# Designing a minibinder for a Psychrobacter TusA family protein

The target is a sulfurtransferase TusA family protein from an unclassified Psychrobacter.

Target sequence: MSLSAHTAPTDAQPWLAKLPTEITETLTAPIETFIDGRNLACPMPLLKTKVGLRTVNMGNMLYLLATDPNSQTDIQAFCRQSNLPLYQYTTPNDTTEGFVYHFFILKSQ

Starting binder sequence: NVILRLRRFIKNNNNSLITIIARSWIRFLESGGGDPEEYTERYEEFAKEFRKVIEEDDEDEEVKKSARELIDILKELRQ

Structure prediction before any mutation:
Amino acid sequence: MSLSAHTAPTDAQPWLAKLPTEITETLTAPIETFIDGRNLACPMPLLKTKVGLRTVNMGNMLYLLATDPNSQTDIQAFCRQSNLPLYQYTTPNDTTEGFVYHFFILKSQ
Amino acid sequence: NVILRLRRFIKNNNNSLITIIARSWIRFLESGGGDPEEYTERYEEFAKEFRKVIEEDDEDEEVKKSARELIDILKELRQ
């Protein structure tokens, strides 16, 4: 695990462990906040992200999980309009059909 | 016709967050929108969280006004 993964919230650790090491090693900023947005319908993951970013310190990251495929559209549009770097990865959903979408949002603004 | 009202609302609104949220609702409604009970539960959960964005946000009064207009449009589908 990268330094960013080692300092992430405890709840995030199992999810970071599912990602390839080469992906987590590209995350150079600390993950300060983790939001488990799985099984939330859009636009709920976006709303929780907006609220969660208020307490993220400049230069740190928010880590979001979602399972609604439309969250990709919401989060991508939000980050583009807000000029926030966004890093994404997708893993299979172990418990249901579909996928888990992983979003890492850098608070650079 | 709520989809048309949402599209008109987006056309008259420049706030990026509010517009993204409105488009997200359009996608849900265009896919069938669930039955009335599912819609009501989804709306209630959304409104609760959205209120946090409105009340705790640094946004100016125009953003808050736009957010309330969106809520009013979505309330019309609670039946």
């Amino acid at each position: 695990m990268s330094l960013s993964a080692h300092t992430a919230p405890t709840d995030a650790q199992p999810w970071l462990a599912k990602l390839p090491t080469e992906i987590t090693e590209t995350l150079t900023a600390p993950i300060e906040t983790f939001i488990d947005g799985r099984n939330l319908a859009c636009p709920m993951p976006l709303l929780k992200t907006k609220v969660g970013l208020r307490t993220v310190n400049m230069g740190n990251m928010l880590y979001l999980l979602a399972t609604d495929p439309n969250s990709q559209t919401d989060i991508q549009a939000f980050c583009r309009q807000s000029n926030l770097p966004l890093y994404q990865y997708t893993t299979p959903n172990d418990t249901t059909e579909g996928f888990v979408y992983h979003f890492f949002i850098l608070k650079s603004q | 016709n709520v989809i048309l009202r949402l599209r008109r609302f987006i056309k008259n609104n420049n706030n990026s967050l509010i517009t993204i949220i409105a488009r997200s609702w359009i996608r849900f409604l265009e896919s069938g929108g669930g039955d009335p009970e599912e819609y009501t539960e989804r709306y209630e959960e959304f409104a609760k969280e959205f209120r946090k964005v409105i009340e705790e946000d640094d946004e100016d009064e125009e953003v808050k006004k736009s957010a309330r207009e969106l809520i009013d449009i979505l309330k019309e589908l609670r039946q």

All structures and binding effects described here are computed predictions, and none is an experimental measurement.

## 1. F50E

Problem: The starting design is the first parent, meaning the best design so far. What does F50E, in its third helix, do to binding?

Solution: The swap is predicted to weaken binding greatly. Binder Phe50 rests against target Leu47, whereas Glu50 forms a salt bridge with target Lys50. Binder Ile21 also leaves Leu47, and binder Leu17 loses target Leu46 and Lys50. The new ion pair probably cannot repay the disturbed hydrophobic packing. The parent stays.

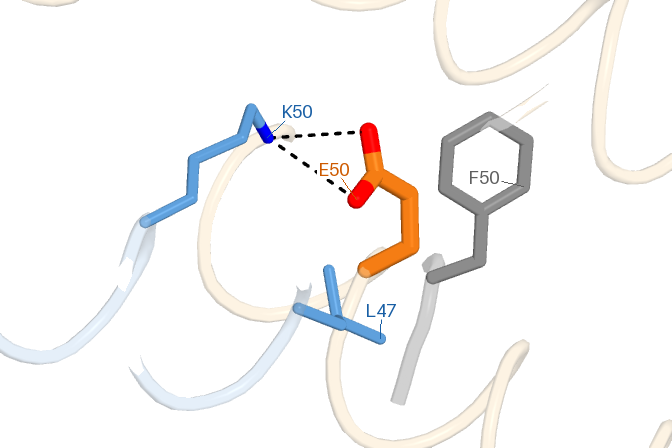
F50E is shown with target Leu47 and Lys50, with the old side chain gray, the new one orange and target residues blue. The close-ups each come from a single predicted structure, whose polar contacts are dashed; only those that persist from model to model count as bonds in the text.

## 2. E56G and E59Q

Problem: How does a variant fare with E56G in helix 3 and E59Q in the following loop?

Solution: It is expected to enhance affinity and becomes the parent. Binder Glu56 gives up a salt bridge with target Arg54, which Gly56 only grazes. Binder Glu59 brushes target Lys50, while Gln59 has no lasting contact. These losses do not explain the gain, and neither swap can be credited alone.

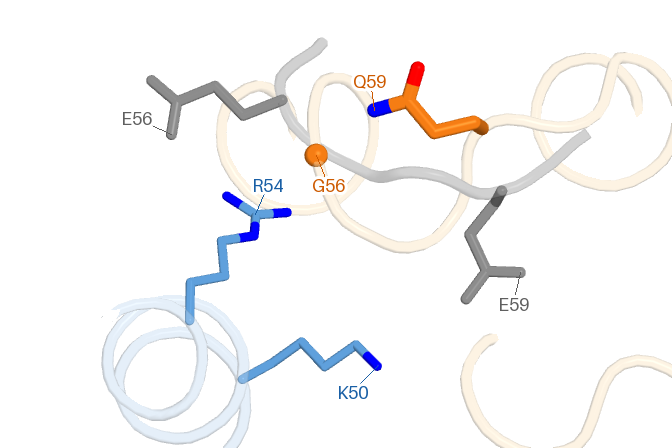
E56G and E59Q are shown with target Lys50 and Arg54.

## 3. I20N and F50Q

Problem: What follows from combining I20N in helix 2 with F50Q in helix 3?

Solution: The pair is predicted to be highly deleterious, so the parent is kept. Binder Ile20 lies against target Leu46, Asp74, Ala77 and Phe78, and binder Phe50 against target Leu47. The variant cannot be placed reliably, leaving its contacts unknown. Polar amides plausibly suit these largely nonpolar surfaces poorly, though either swap could be responsible.

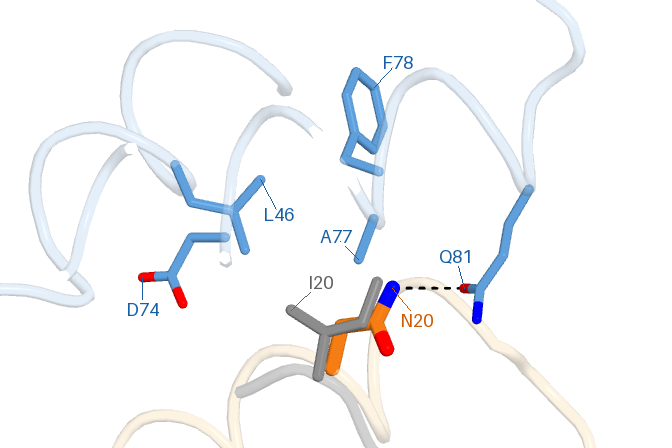
I20N is shown with target Leu46, Asp74, Ala77, Phe78 and Gln81.

## 4. F46Y and D57Q

Problem: F46Y adds a hydroxyl in helix 3, and D57Q removes a charge from the loop. What is the result?

Solution: Together they are expected to reduce affinity sharply, and neither is carried forward. Binder Tyr46 touches target Pro43 and Leu47, just as Phe46 does. Binder Asp57 forms a salt bridge with target Lys50, but Gln57 makes no persistent contact. The cost could come from the lost bridge or from a hydroxyl in nonpolar surroundings.

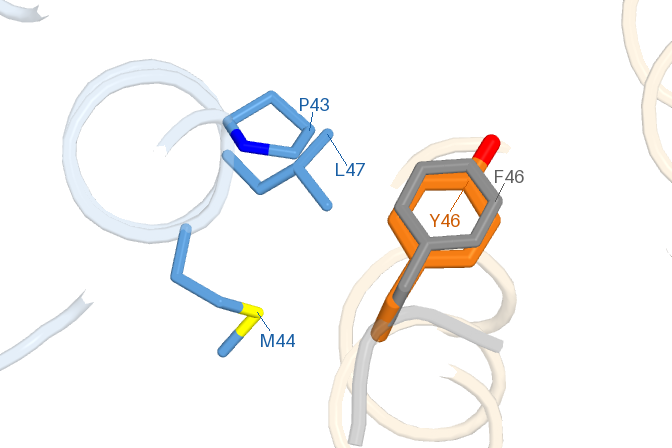
F46Y is shown with target Pro43, Met44 and Leu47.

## 5. L17G and F46N

Problem: What happens when L17G in helix 2 accompanies F46N in helix 3?

Solution: The variant is predicted to be severely damaging, and the parent stands. Binder Leu17 normally meets target Leu46, Lys50 and Phe78, while binder Phe46 covers target Pro43 and Leu47. No trustworthy binding arrangement emerges after the swaps. Both remove hydrophobic bulk, and glycine can also destabilize a helix, but their effects cannot be separated.

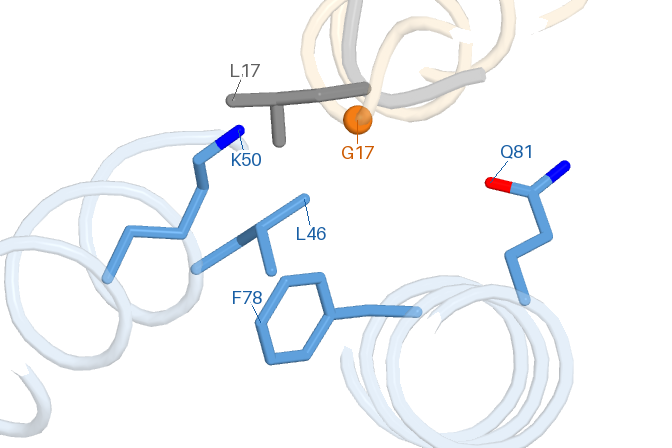
L17G is shown with target Leu46, Lys50, Phe78 and Gln81.

## 6. L17Q

Problem: How does L17Q alone affect the design?

Solution: Binding is predicted to weaken greatly, and the swap is dropped. Binder Gln17 keeps leucine's contact with target Phe78 and hydrogen-bonds to target Lys50 and Ser82, but loses target Leu46. Binder Ile21 and Val53 both come away from target Leu47. Hydrogen bonds appear to be a poor substitute for leucine's nonpolar fit here.

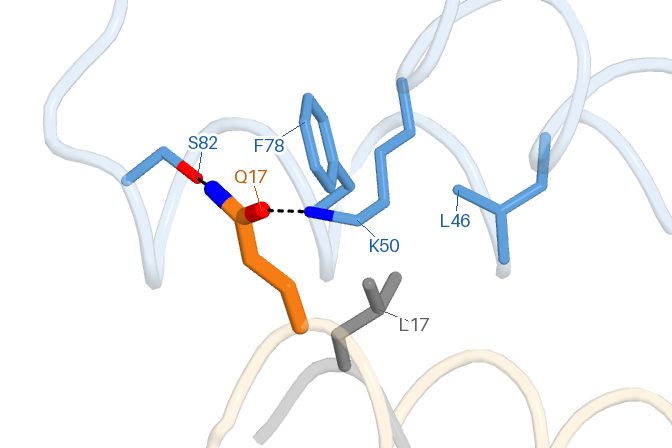
L17Q is shown with target Leu46, Lys50, Phe78 and Ser82.

## 7. E45K

Problem: E45K reverses a charge in helix 3. Does binding change?

Solution: The swap is predicted to be neutral, so the parent remains. Binder Glu45 and Lys45 each only skim target Met44. With so little contact, the sign of the charge probably matters little.

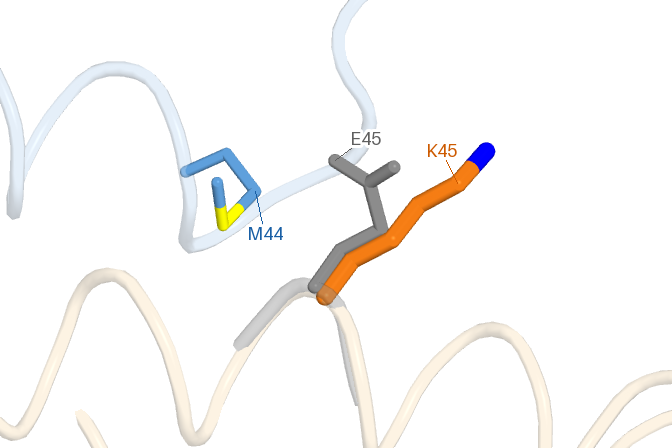
E45K is shown with target Met44.

## 8. F50Y and D57L

Problem: What is the effect of F50Y in helix 3 together with D57L in the loop?

Solution: The pair is predicted to be tolerated, without displacing the parent. Binder Tyr50 touches target Leu47 more lightly than Phe50 does. Binder Leu57 lacks aspartate's salt bridge with target Lys50 and only grazes target Arg54. That bridge therefore seems dispensable, at least here. This casts suspicion on F46Y in variant 4, although the different swaps at position 57 leave the question open.

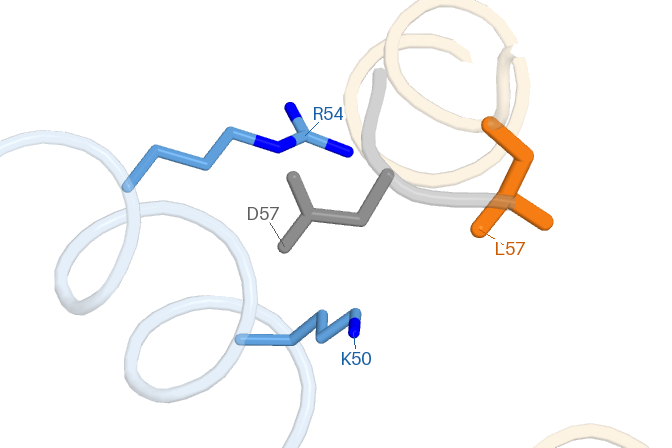
D57L is shown with target Lys50 and Arg54.

## 9. F50L and V53E

Problem: How do F50L and V53E, both in helix 3, work out together?

Solution: A large drop in affinity is expected, and the parent is retained. Binder Leu50 still meets target Leu47. Binder Val53 lies against target Leu47 and Lys50, with a backbone hydrogen bond to target Arg54; Glu53 instead touches target Val51 and forms a salt bridge with Arg54. Binder Ile21 also loses Leu47. Poorer coverage of that leucine may be the cause, but neither swap is isolated.

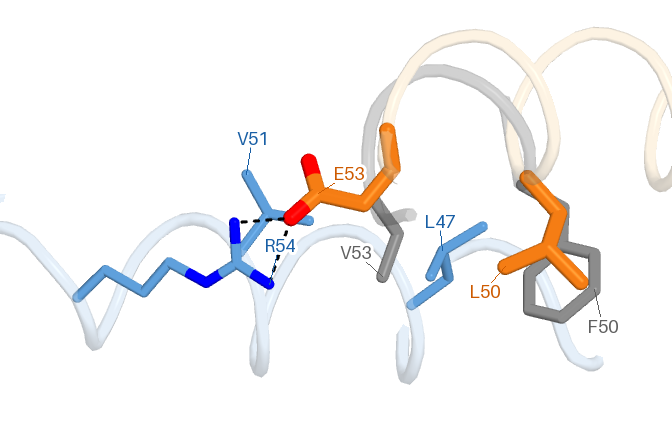
V53E and F50L are shown with target Leu47, Val51 and Arg54, with the old binder laid onto the new pose.

## 10. I21M

Problem: I21M exchanges one hydrophobic side chain for another in helix 2. What happens?

Solution: It is predicted to be strongly deleterious and is not kept. Binder Ile21 contacts target Leu47, while Met21 also reaches target Pro43 and Leu46. Meanwhile, binder Val53 loses Leu47. The longer, more flexible methionine may disturb the fit of its neighbors, so touching more of the target need not help.

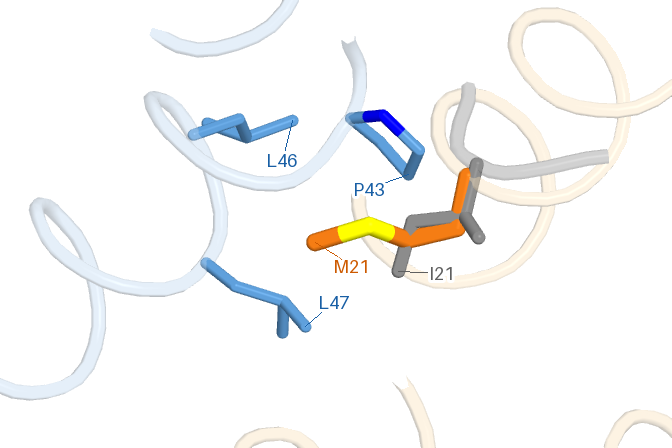
I21M is shown with target Pro43, Leu46 and Leu47.

## 11. L17N and E49V

Problem: What comes of pairing L17N in helix 2 with E49V in helix 3?

Solution: The variant is predicted to weaken binding substantially, leaving the parent in place. Of leucine's target partners, binder Asn17 keeps only Phe78. Binder Val49 retains glutamate's contacts with target Met44 and Leu47 but loses target Lys48, including the salt bridge. As with L17Q, binder Ile21 and Val53 leave Leu47. The resemblance suggests that a polar residue at position 17 contributes, though E49V may too.

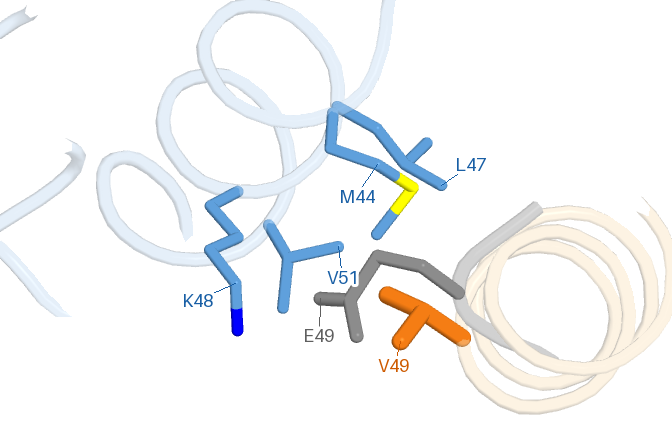
E49V is shown with target Met44, Leu47, Lys48 and Val51.

## 12. I20V and E49K

Problem: I20V shortens a side chain in helix 2, and E49K reverses a charge in helix 3. How does the variant fare?

Solution: The combination is predicted to be very damaging, so the parent carries on. The model finds no dependable pose. Valine may underfill the space that binder Ile20 occupies by target Leu46, Ala77 and Phe78. Binder Lys49 could repel target Lys48, which Glu49 attracts. Either or both might account for the loss.

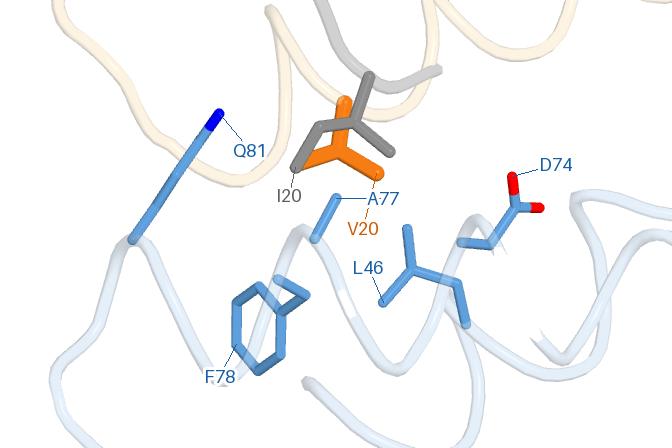
I20V is shown with target Leu46, Asp74, Ala77, Phe78 and Gln81.

## 13. I20W and G56L

Problem: What do two enlargements, I20W in helix 2 and G56L in helix 3, do?

Solution: They are expected to reduce affinity greatly, and both are discarded. Where this variant sits on the target is uncertain. Tryptophan may be too bulky for binder Ile20's place beside target Ala77 and Phe78. Binder Leu56 also adds bulk where glycine only brushes target Arg54, so the cause is unresolved.

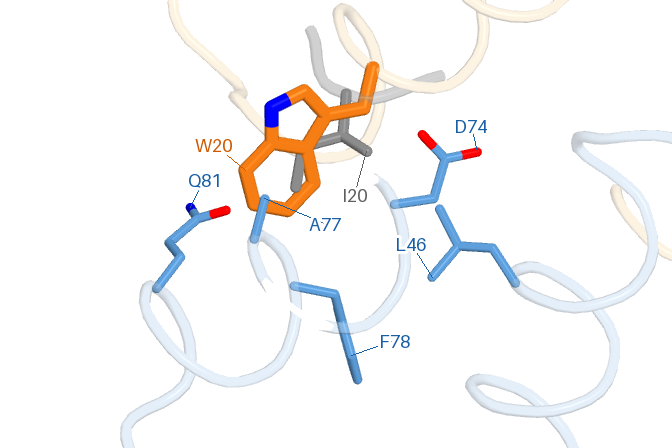
I20W is shown with target Leu46, Asp74, Ala77, Phe78 and Gln81.

## 14. E45A

Problem: What does trimming a helix 3 side chain with E45A do?

Solution: Predicted binding is essentially unchanged, as is the parent. Binder Ala45, like glutamate, has only a glancing contact with target Met44. Together with E45K, this suggests a peripheral position that accepts different sizes and charges.

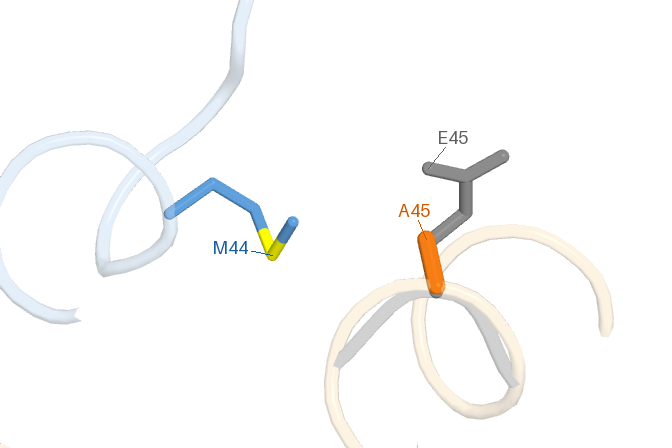
E45A is shown with target Met44.

## 15. L17R

Problem: How does the design respond to L17R in helix 2?

Solution: The swap is predicted to be highly deleterious and is set aside. Binder Arg17 makes a backbone hydrogen bond with target Lys50 but loses leucine's packing against target Leu46, Lys50 and Phe78. Binder Val53 also loses Lys50 and its hydrogen bond to target Arg54. Like the other replacements at position 17, arginine probably fails to supply the hydrophobic fit that leucine provides.

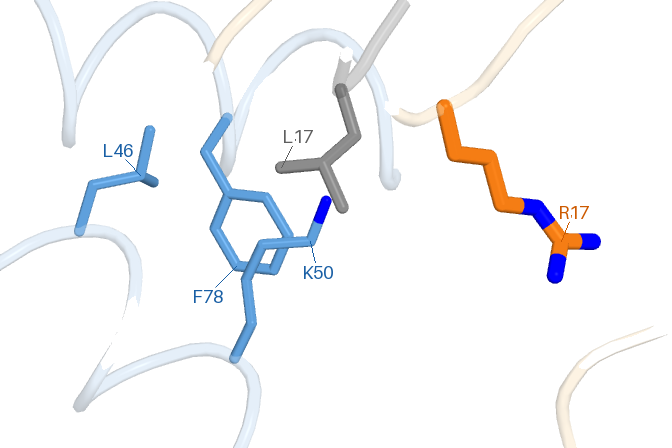
L17R is shown with target Leu46, Lys50 and Phe78.

## 16. R42H

Problem: What is the effect of R42H in helix 3?

Solution: It is predicted to strengthen binding, and the variant becomes the parent. Binder His42 preserves arginine's hydrogen bond to the backbone of target Cys42 and adds contact with target Ala41. Binder Phe28 also reaches Ala41, and binder Ser31 hydrogen-bonds to target Asn70. Binder Ile20 gains target Gln81 but loses target Asp74, and both it and Leu17 leave target Leu46. The compact ring may let the binder settle closer to the target's loop, outweighing those losses.

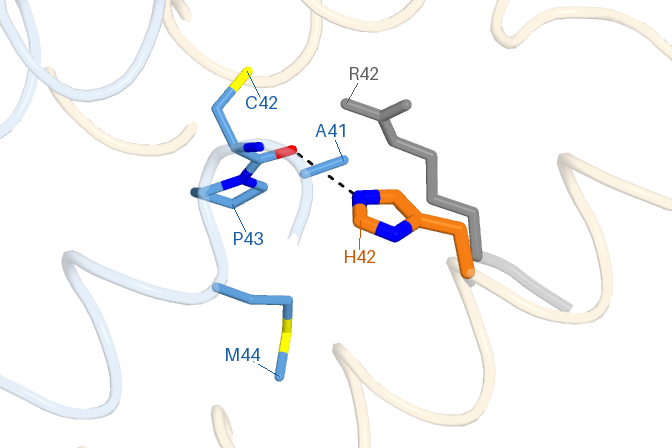
R42H is shown with target Ala41, Cys42, Pro43 and Met44.

## What this target wants from a binder

The best design carries E56G, E59Q and R42H. It is predicted to bind much more strongly than the starting design, with a confidently modelled interface.

Final binder sequence: NVILRLRRFIKNNNNSLITIIARSWIRFLESGGGDPEEYTEHYEEFAKEFRKVIEGDDQDEEVKKSARELIDILKELRQ

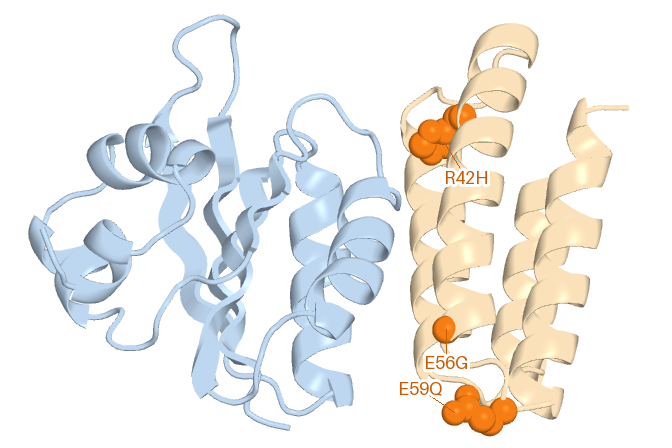
The final complex is shown with the target pale blue, the binder pale orange and side chains that differ from the start as orange spheres.

The predictions favor a well-fitted hydrophobic center. Binder Ile21, Phe46, Phe50 and Val53 surround target Leu47, while binder Leu17 meets target Lys50 and Phe78. Single swaps support leucine at 17, isoleucine at 21 and phenylalanine at 50, where tyrosine is also tolerated in one pairing. The case for Ile20, Phe46 and Val53 rests on combined swaps.

Around this center, the predictions favor histidine at binder position 42, beside the target's Ala41 and Cys42, and the combination of Gly56 and Gln59. Binder Glu49 pairs with target Lys48 and seems worth keeping, though it is never changed alone. Binder Ser24 and Arg27 make polar contacts with target Asp74 but remain untested. Binder position 45 appears permissive, and the salt bridge at 57 seems optional.

The predictions argue against trading central hydrophobic packing for new hydrogen bonds or salt bridges, and against assuming that a longer hydrophobic side chain will fit better.